Client: The target is the [NiFe]-hydrogenase assembly chaperone HybE from a Rhodocyclales bacterium.

Target sequence: MAVRIFAQDPSPQVEQAFRRIEAERMAGLPFCNAALRVEAVGFSLHDDQWLGALVTPWTLNLLLLPARAETWIGAPEGRRLMIAYPAGEFAFLGGEEEEIGEYLACPLFAAMAQFDDQQTARLTAHASLIALLQGSAVPAHDPGKVESPSRRRLFVPGS

Starting minibinder: QSRIRRIVEELIAEAKEAIKEVEEELERGGDDDDDEEFFKAEALVYYRANRRLFIAMLDILRNQ

Predicted complex (target, then binder):
């Protein structure tokens, strides 16, 4: 798998990749929401990685892309990494696309039918990023503090 | 704002229902297929994490 390092916001390349996927595999399918289009939302650097959300007609994902080679821990395609954020631990799946190389994706919504327009989907995607990084104001079982996002942990089923 | 909150409330309900369905399937068990049990356990990880995130989103939207 090829790793591409992004010195700048990778949104244009992410959108190019997923617009290609839409055109090649998804266009016309009944579960695609015709009111929506591919849009990258809120990409910014966190722990030397590009974190953002991706709105598509068929899903909403959180995405991680490489900002530095020495800090990138990818997952082979079809494997998962558990990554801790203030909102909890989230499973990210490894992927690769020609335009962006290796990336990690955490699906949040399996269907997008509840969105009537792009702005609502965009604002919801942005709110999910804020929530991921802030977490709950009071942790349910921890008397301490909301923890900052920690390093990714490779999830390997079994041993 | 209130429309987004409603969408998030629906997502919480959907995640709760998905968790319930997978938990019930795991309780019935009885299949020797370890891959199937593994995929169900992975699905629970996703649904539970997503529900936590959606609850945090709702808290943010209510405190504006």
């Amino acid at each position: 798998m090829a790793v591409r390092i992004f010195a700048q916001d990778p949104s244009p390349q992410v959108e190019q990749a997923f617009r290609r996927i839409e055109a090649e595999r998804m266009a016309g399918l009944p579960f695609c929401n015709a009111a929506l289009r591919v849009e990258a939302v809120g990409f910014s650097l966190h722990d030397d990685q590009w974190l953002g959300a991706l709105v598509t007609p068929w899903t909403l994902n959180l995405l991680l892309l490489p900002a530095r080679a020495e800090t990138w821990i990818g997952a082979p395609e079809g494997r998962r990494l558990m990554i801790a954020y203030p909102a909890g631990e989230f499973a990210f799946l490894g992927g690769e696309e020609e335009e962006i190389g290796e990336y990690l994706a955490c699906p949040l919504f399996a269907a997008m039918a509840q969105f009537d327009d792009q702005q609502t989907a965009r604002l919801t995607a942005h709110a999910s990023l804020i929530a991921l990084l802030q977490g709950s104001a009071v942790p349910a079982h921890d008397p301490g503090k909301v923890e900052s996002p920690s390093r990714r942990r490779l999830f390997v089923p079994g041993s | 704002q209130s429309r987004i909150r409603r969408i998030v409330e629906e997502l919480i309900a959907e995640a709760k229902e998905a968790i319930k369905e997978v938990e019930e399937e795991l309780e019935r068990g009885g299949d020797d297929d370890d891959d199937e049990e593994f995929f169900k356990a992975e699905a629970l990880v996703y649904y539970r994490a997503n529900r936590r995130l959606f609850i945090a989103m709702l808290d943010i939207l209510r405190n504006q």

Consultant: All structures and outcomes here are computational predictions, untested by experiment.

Client: What happens on mutating the binder's arginine 3 to leucine, asparagine 50 to aspartate and leucine 53 to lysine?

Consultant: The variant scores far below the parent, with no reliable placement. In the parent, Arg3 pairs with the target's Asp117, Asn50 hydrogen-bonds to target backbone, and Leu53 nestles among the target's Phe90, Leu108, Ala131 and Leu132. Burying a charge there is probably costly, though no mutation is isolated.

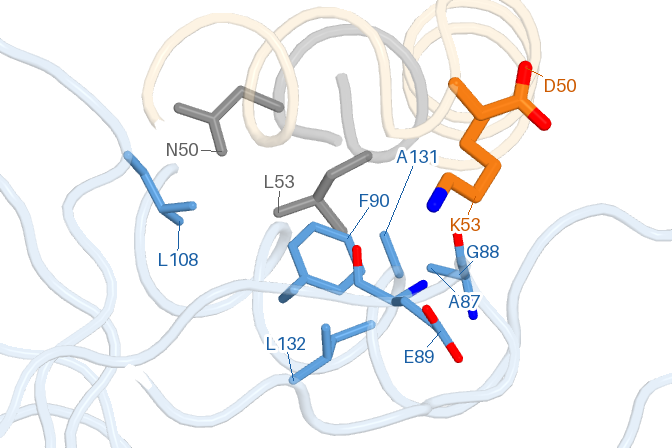
Leucine 53 to lysine and asparagine 50 to aspartate, overlaid on the parent's pose near Phe90 and Leu108, with old side chains gray, new ones orange and target residues blue. Each close-up shows one of several predicted models, with close polar atoms joined by dashes; the discussion ignores those that don't recur across predictions.

Client: What about leucine 11 to glutamate, glutamate 42 to asparagine and leucine 53 to alanine?

Consultant: The modelled interface deteriorates sharply, leaving the pose uncertain. Leu11 lies against the target's Phe109 and Glu42 forms a salt bridge with its Arg80. Losing that charge pair or underfilling the Leu53 pocket could each contribute.

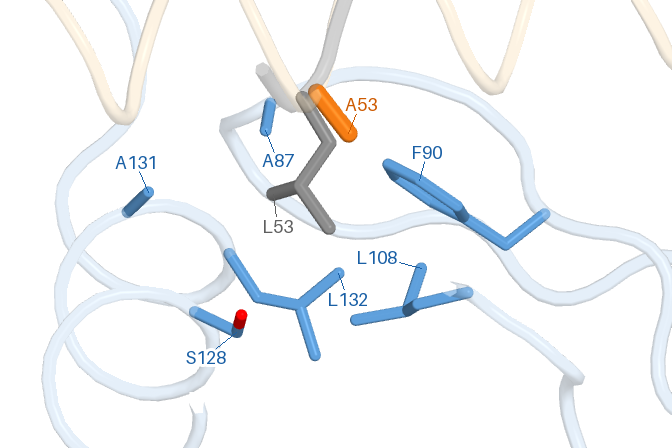
Leucine 53 to alanine, beside the target's Phe90, Leu108 and Leu132.

Client: And arginine 3 to lysine with leucine 53 to valine?

Consultant: This comes out far behind in the prediction, without a dependable pose. Lysine keeps the positive charge, so I suspect valine, which may be too short for the pocket.

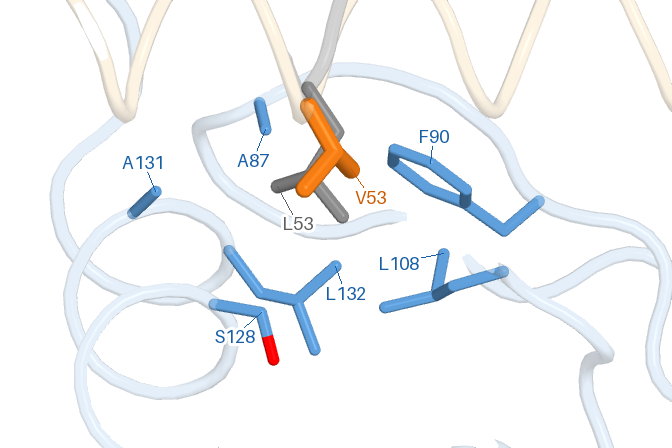
Leucine 53 to valine, beside the target's Phe90, Leu108 and Leu132.

Client: How do arginine 3 to phenylalanine and alanine 49 to tyrosine fare?

Consultant: They are expected to reduce affinity greatly, and the binder's position becomes unclear. Ala49 sits against the target's Phe90, where tyrosine may not fit, although the Arg3 salt bridge goes too.

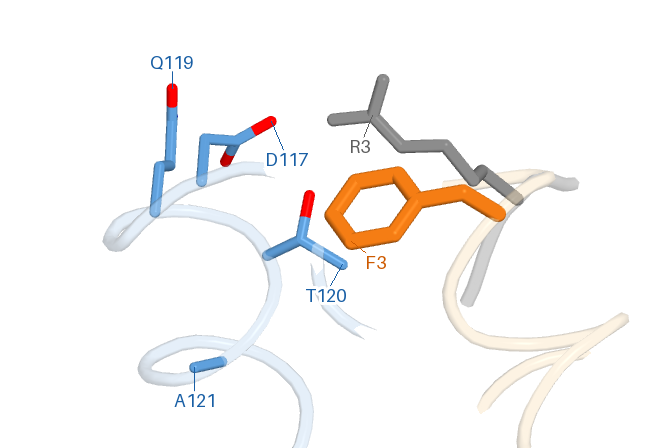
Arginine 3 to phenylalanine, overlaid on the parent's pose near the target's Asp117 and Thr120.

Client: Take glutamate 42 to lysine, arginine 52 to glutamate and phenylalanine 54 to leucine.

Consultant: That scores far below the parent, with no trustworthy arrangement. Lysine would face the target's Arg80, like charge against like, and leucine removes a ring that rests on its Phe109. Arg52 only grazes the target.

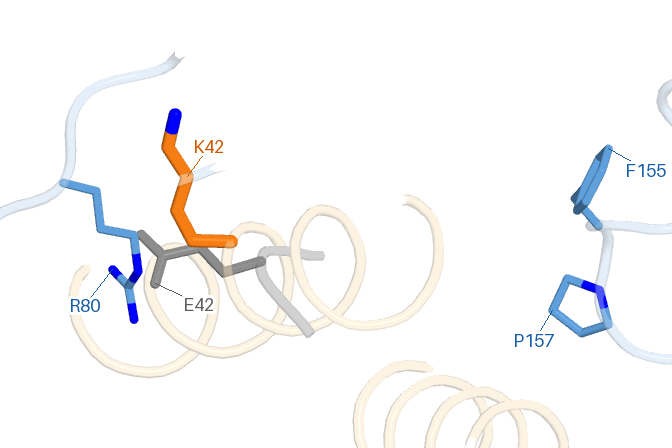
Glutamate 42 to lysine, near the target's Arg80.

Client: What of isoleucine 7 to glycine and glutamate 10 to arginine?

Consultant: The pair comes out behind in the prediction. Ile7's packing against the target's Gln114 and Phe115 disappears, as does Glu10's faint contact. Glycine offers no side chain and may loosen the first helix. The starting design remains the parent.

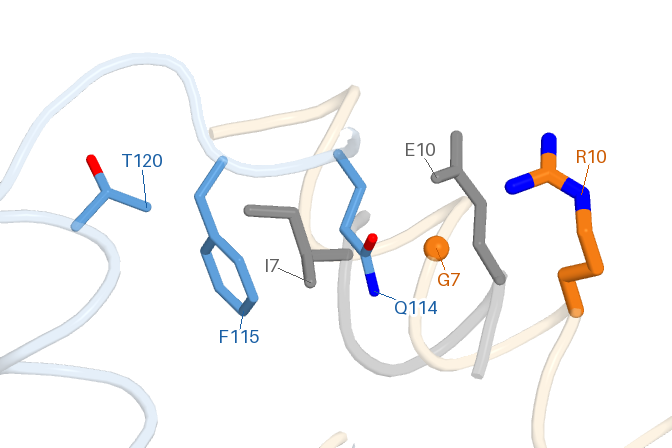
Isoleucine 7 to glycine and glutamate 10 to arginine, near the target's Gln114 and Phe115.

Client: Next, tyrosine 46 to tryptophan with isoleucine 60 to valine?

Consultant: The modelled interface improves, making this the parent. Trp46 keeps tyrosine's contact with the target's Pro107 and adds a hydrogen bond to its backbone, while Val60 still meets the target's Ile130 and Ala131. The bond may help, but the mutations are not separated.

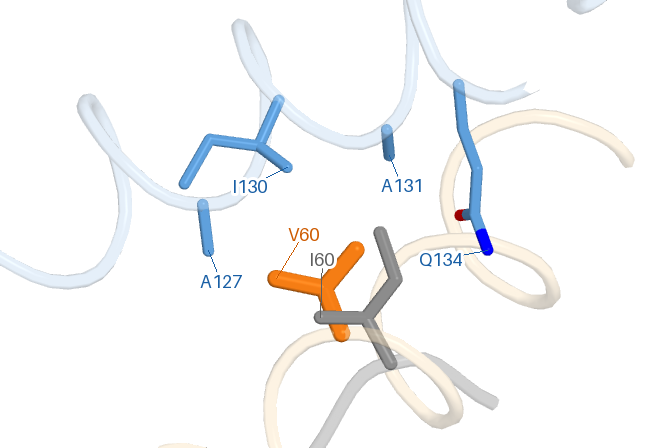
Isoleucine 60 to valine, beside the target's Ile130 and Ala131.

Client: What does valine 45 to phenylalanine do?

Consultant: It is expected to enhance affinity and is carried forward. Valine only brushes the target's Met82, whereas the ring spreads over Met82, Glu89, Phe90 and Ala91, apparently covering strand surface that valine cannot reach. The binder's Arg52 also gains a hydrogen bond to the backbone of the target's Ala87.

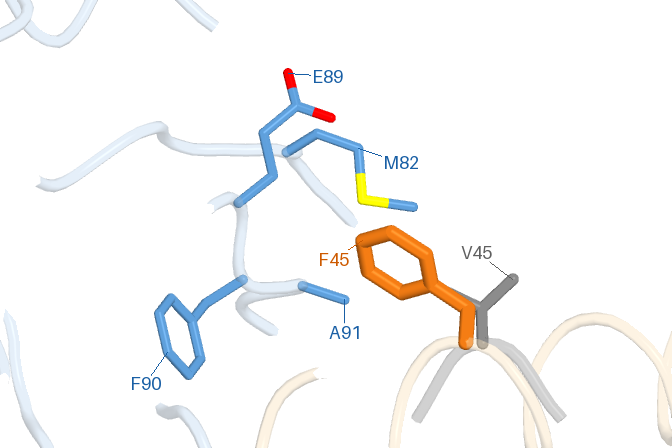
Valine 45 to phenylalanine, with the target's Met82, Glu89, Phe90 and Ala91.

Client: Suppose we mutate arginine 3 to alanine, isoleucine 4 to alanine and leucine 11 to alanine.

Consultant: The result scores above the parent and replaces it. Arg3's salt bridges to the target's Asp116 and Asp117 vanish, so they seem dispensable, and Trp46 loses its hydrogen bond. Ala4 and Ala11 still touch the target's Leu123 and Phe109 respectively. The binder's Ile7 now reaches Phe109 and its Leu61 reaches Ala127, so smaller side chains may let the helices settle closer.

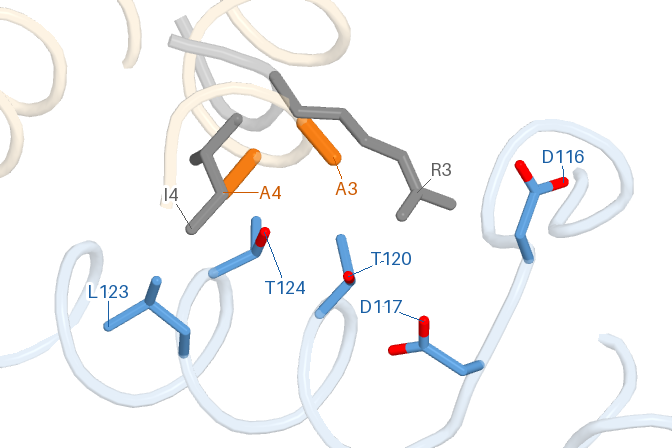
Isoleucine 4 to alanine and arginine 3 to alanine, near the target's Asp117, Thr120 and Leu123.

Client: And glutamine 1 to threonine, leucine 53 to isoleucine and leucine 61 to tyrosine?

Consultant: These score level with the parent, which stays. Ile53 occupies much the same target pocket, trading Ala131 for Ser128, which suggests a hydrophobic residue of leucine's size suffices. Tyr61 keeps the target's Ala127 but loses Leu123, and position 1 stays peripheral.

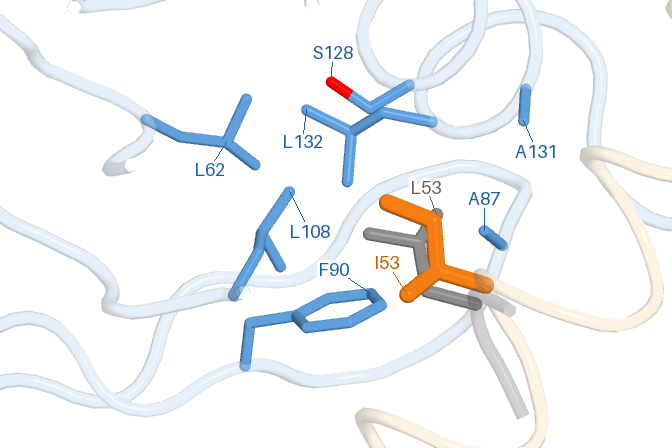
Leucine 53 to isoleucine, among the target's Phe90, Leu108, Ser128 and Leu132.

Client: How about arginine 51 to tyrosine with aspartate 59 to glutamate?

Consultant: The modelled interface deteriorates severely, and no convincing pose emerges. In the parent, Arg51 has no lasting target contact and Asp59 merely skims the target's Ser136, so contacts do not explain this.

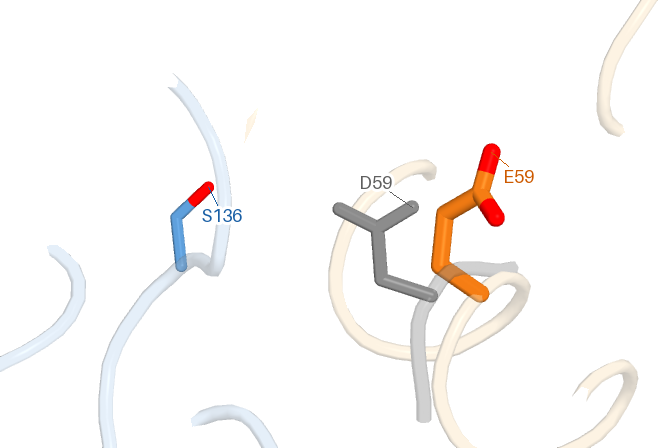
Aspartate 59 to glutamate, near the target's Ser136.

Client: What if phenylalanine 38 to glutamate accompanies aspartate 59 to glutamate?

Consultant: Predicted affinity is about unchanged, so the parent stands. Neither residue at 38 engages the target steadily, and Glu59 just grazes its Ala137. Tolerance of Glu59 here points to Tyr51 as the likelier cause in the previous step.

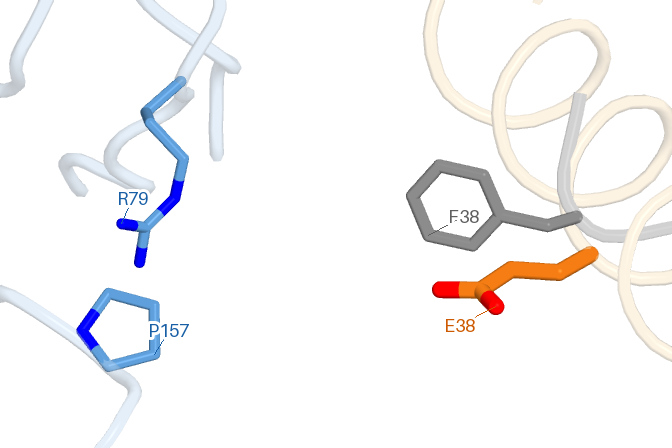
Phenylalanine 38 to glutamate, with the target's Arg79 and Pro157.

Client: Consider glutamine 1 to serine and tryptophan 46 to aspartate.

Consultant: This comes out ahead in the prediction and becomes the parent. Position 46 exchanges packing on the target's Ala91, Leu93 and Pro107 for a salt bridge with Arg80, already the partner of the binder's Glu42. Ser1, like glutamine, hardly meets the target, so the charge pair is the more plausible source.

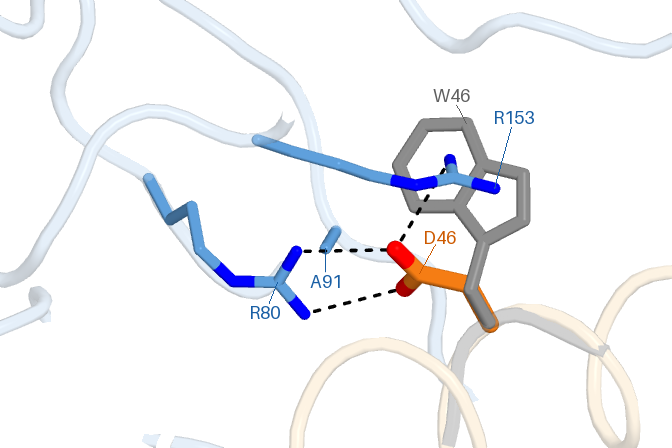
Tryptophan 46 to aspartate, with the old binder overlaid on the new pose near the target's Arg80 and Ala91.

Client: What follows from glutamate 27 to alanine, aspartate 35 to glutamate and asparagine 50 to leucine?

Consultant: The modelled interface is about as good, and the parent is kept. Positions 27 and 35 make no regular target contact. Leu50 swaps a hydrogen bond to the backbone of the target's Pro107 for packing on Leu108, perhaps an even trade, though some packing elsewhere slips.

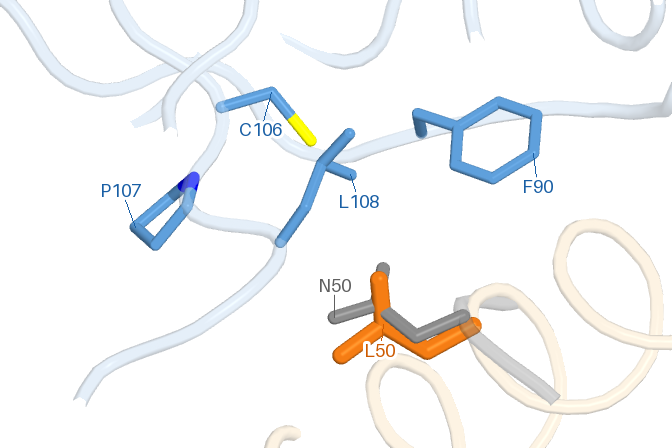
Asparagine 50 to leucine, beside the target's Pro107 and Leu108.

Client: And alanine 11 to asparagine with glutamate 14 to methionine?

Consultant: They finish level in the prediction and are not adopted. Asn11 stays against the target's Phe109 and hydrogen-bonds to Gln114, which Met14 brushes. The binder's Ile7 and Phe54 lose some packing, possibly offsetting that gain.

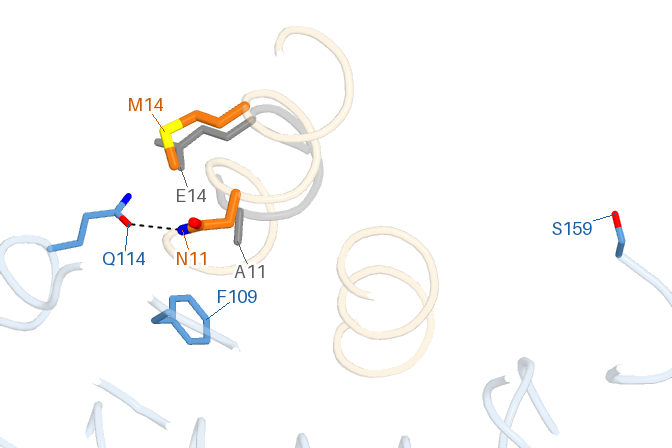
Alanine 11 to asparagine and glutamate 14 to methionine, near the target's Phe109 and Gln114.

Client: What about phenylalanine 38 to tyrosine?

Consultant: It scores about the same as the parent, which remains. Neither ring holds a target contact, so the added hydroxyl seems to have little to act on.

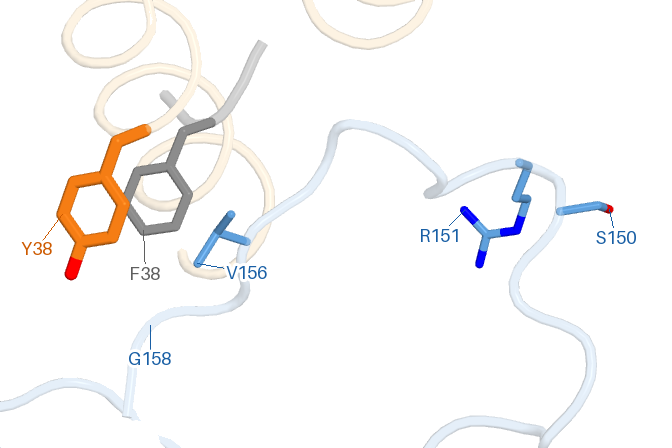
Phenylalanine 38 to tyrosine, with the target's Arg151 and Val156.

Client: How do valine 8 to asparagine and phenylalanine 45 to isoleucine fare?

Consultant: They are expected to reduce affinity substantially and are dropped. The binder shifts, position 45 leaves the target's Met82, Glu89 and Phe90, and Ile7 loses its packing. Val8 only skims the target's Thr124, so the missing ring is the likelier cause, consistent with phenylalanine's earlier gain over valine.

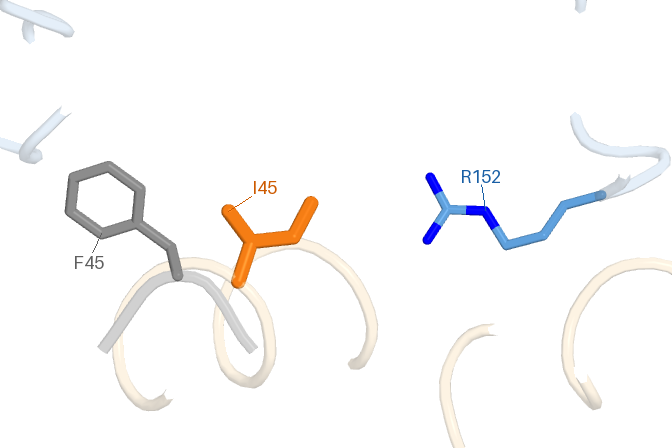
Phenylalanine 45 to isoleucine, with the old binder overlaid on the new pose and the target's Arg152 drawn.

Client: Which design is best overall?

Consultant: The parent that acquired Ser1 and Asp46, which also carries Ala3, Ala4, Ala11, Phe45 and Val60. It scores far above the start, with a confidently predicted interface.

Final sequence: SSAARRIVEEAIAEAKEAIKEVEEELERGGDDDDDEEFFKAEALFDYRANRRLFIAMLDVLRNQ

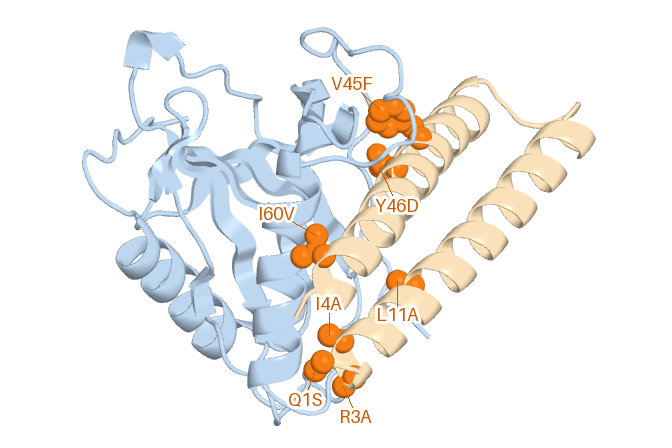
The final complex, with the target pale blue, the binder pale orange and side chains differing from the start as orange spheres.

Client: So what does this target want from a binder?

Consultant: The predictions favor a largely hydrophobic face on the second helix. That means leucine or isoleucine at 53 in the pocket by the target's Phe90 and Leu108, an aromatic ring at 45 over its Met82, and a small residue at 49. The binder's Phe54 covers the target's Phe109, while Met57, Val60 and Leu61 line the target helix around Ala127. Acidic residues at 42 and 46 suit the target's Arg80, and position 50 accepts asparagine or leucine.

On the first helix, they favor keeping Ile7 against the target's Phe115, with alanine sufficient at 3, 4 and 11. Position 38 is permissive.

The likely things to avoid, all inferred from combined mutations, are a charged or undersized residue at 53, bulk at 49, positive charge at 42, glycine at 7, tyrosine at 51 and losing the ring at 45.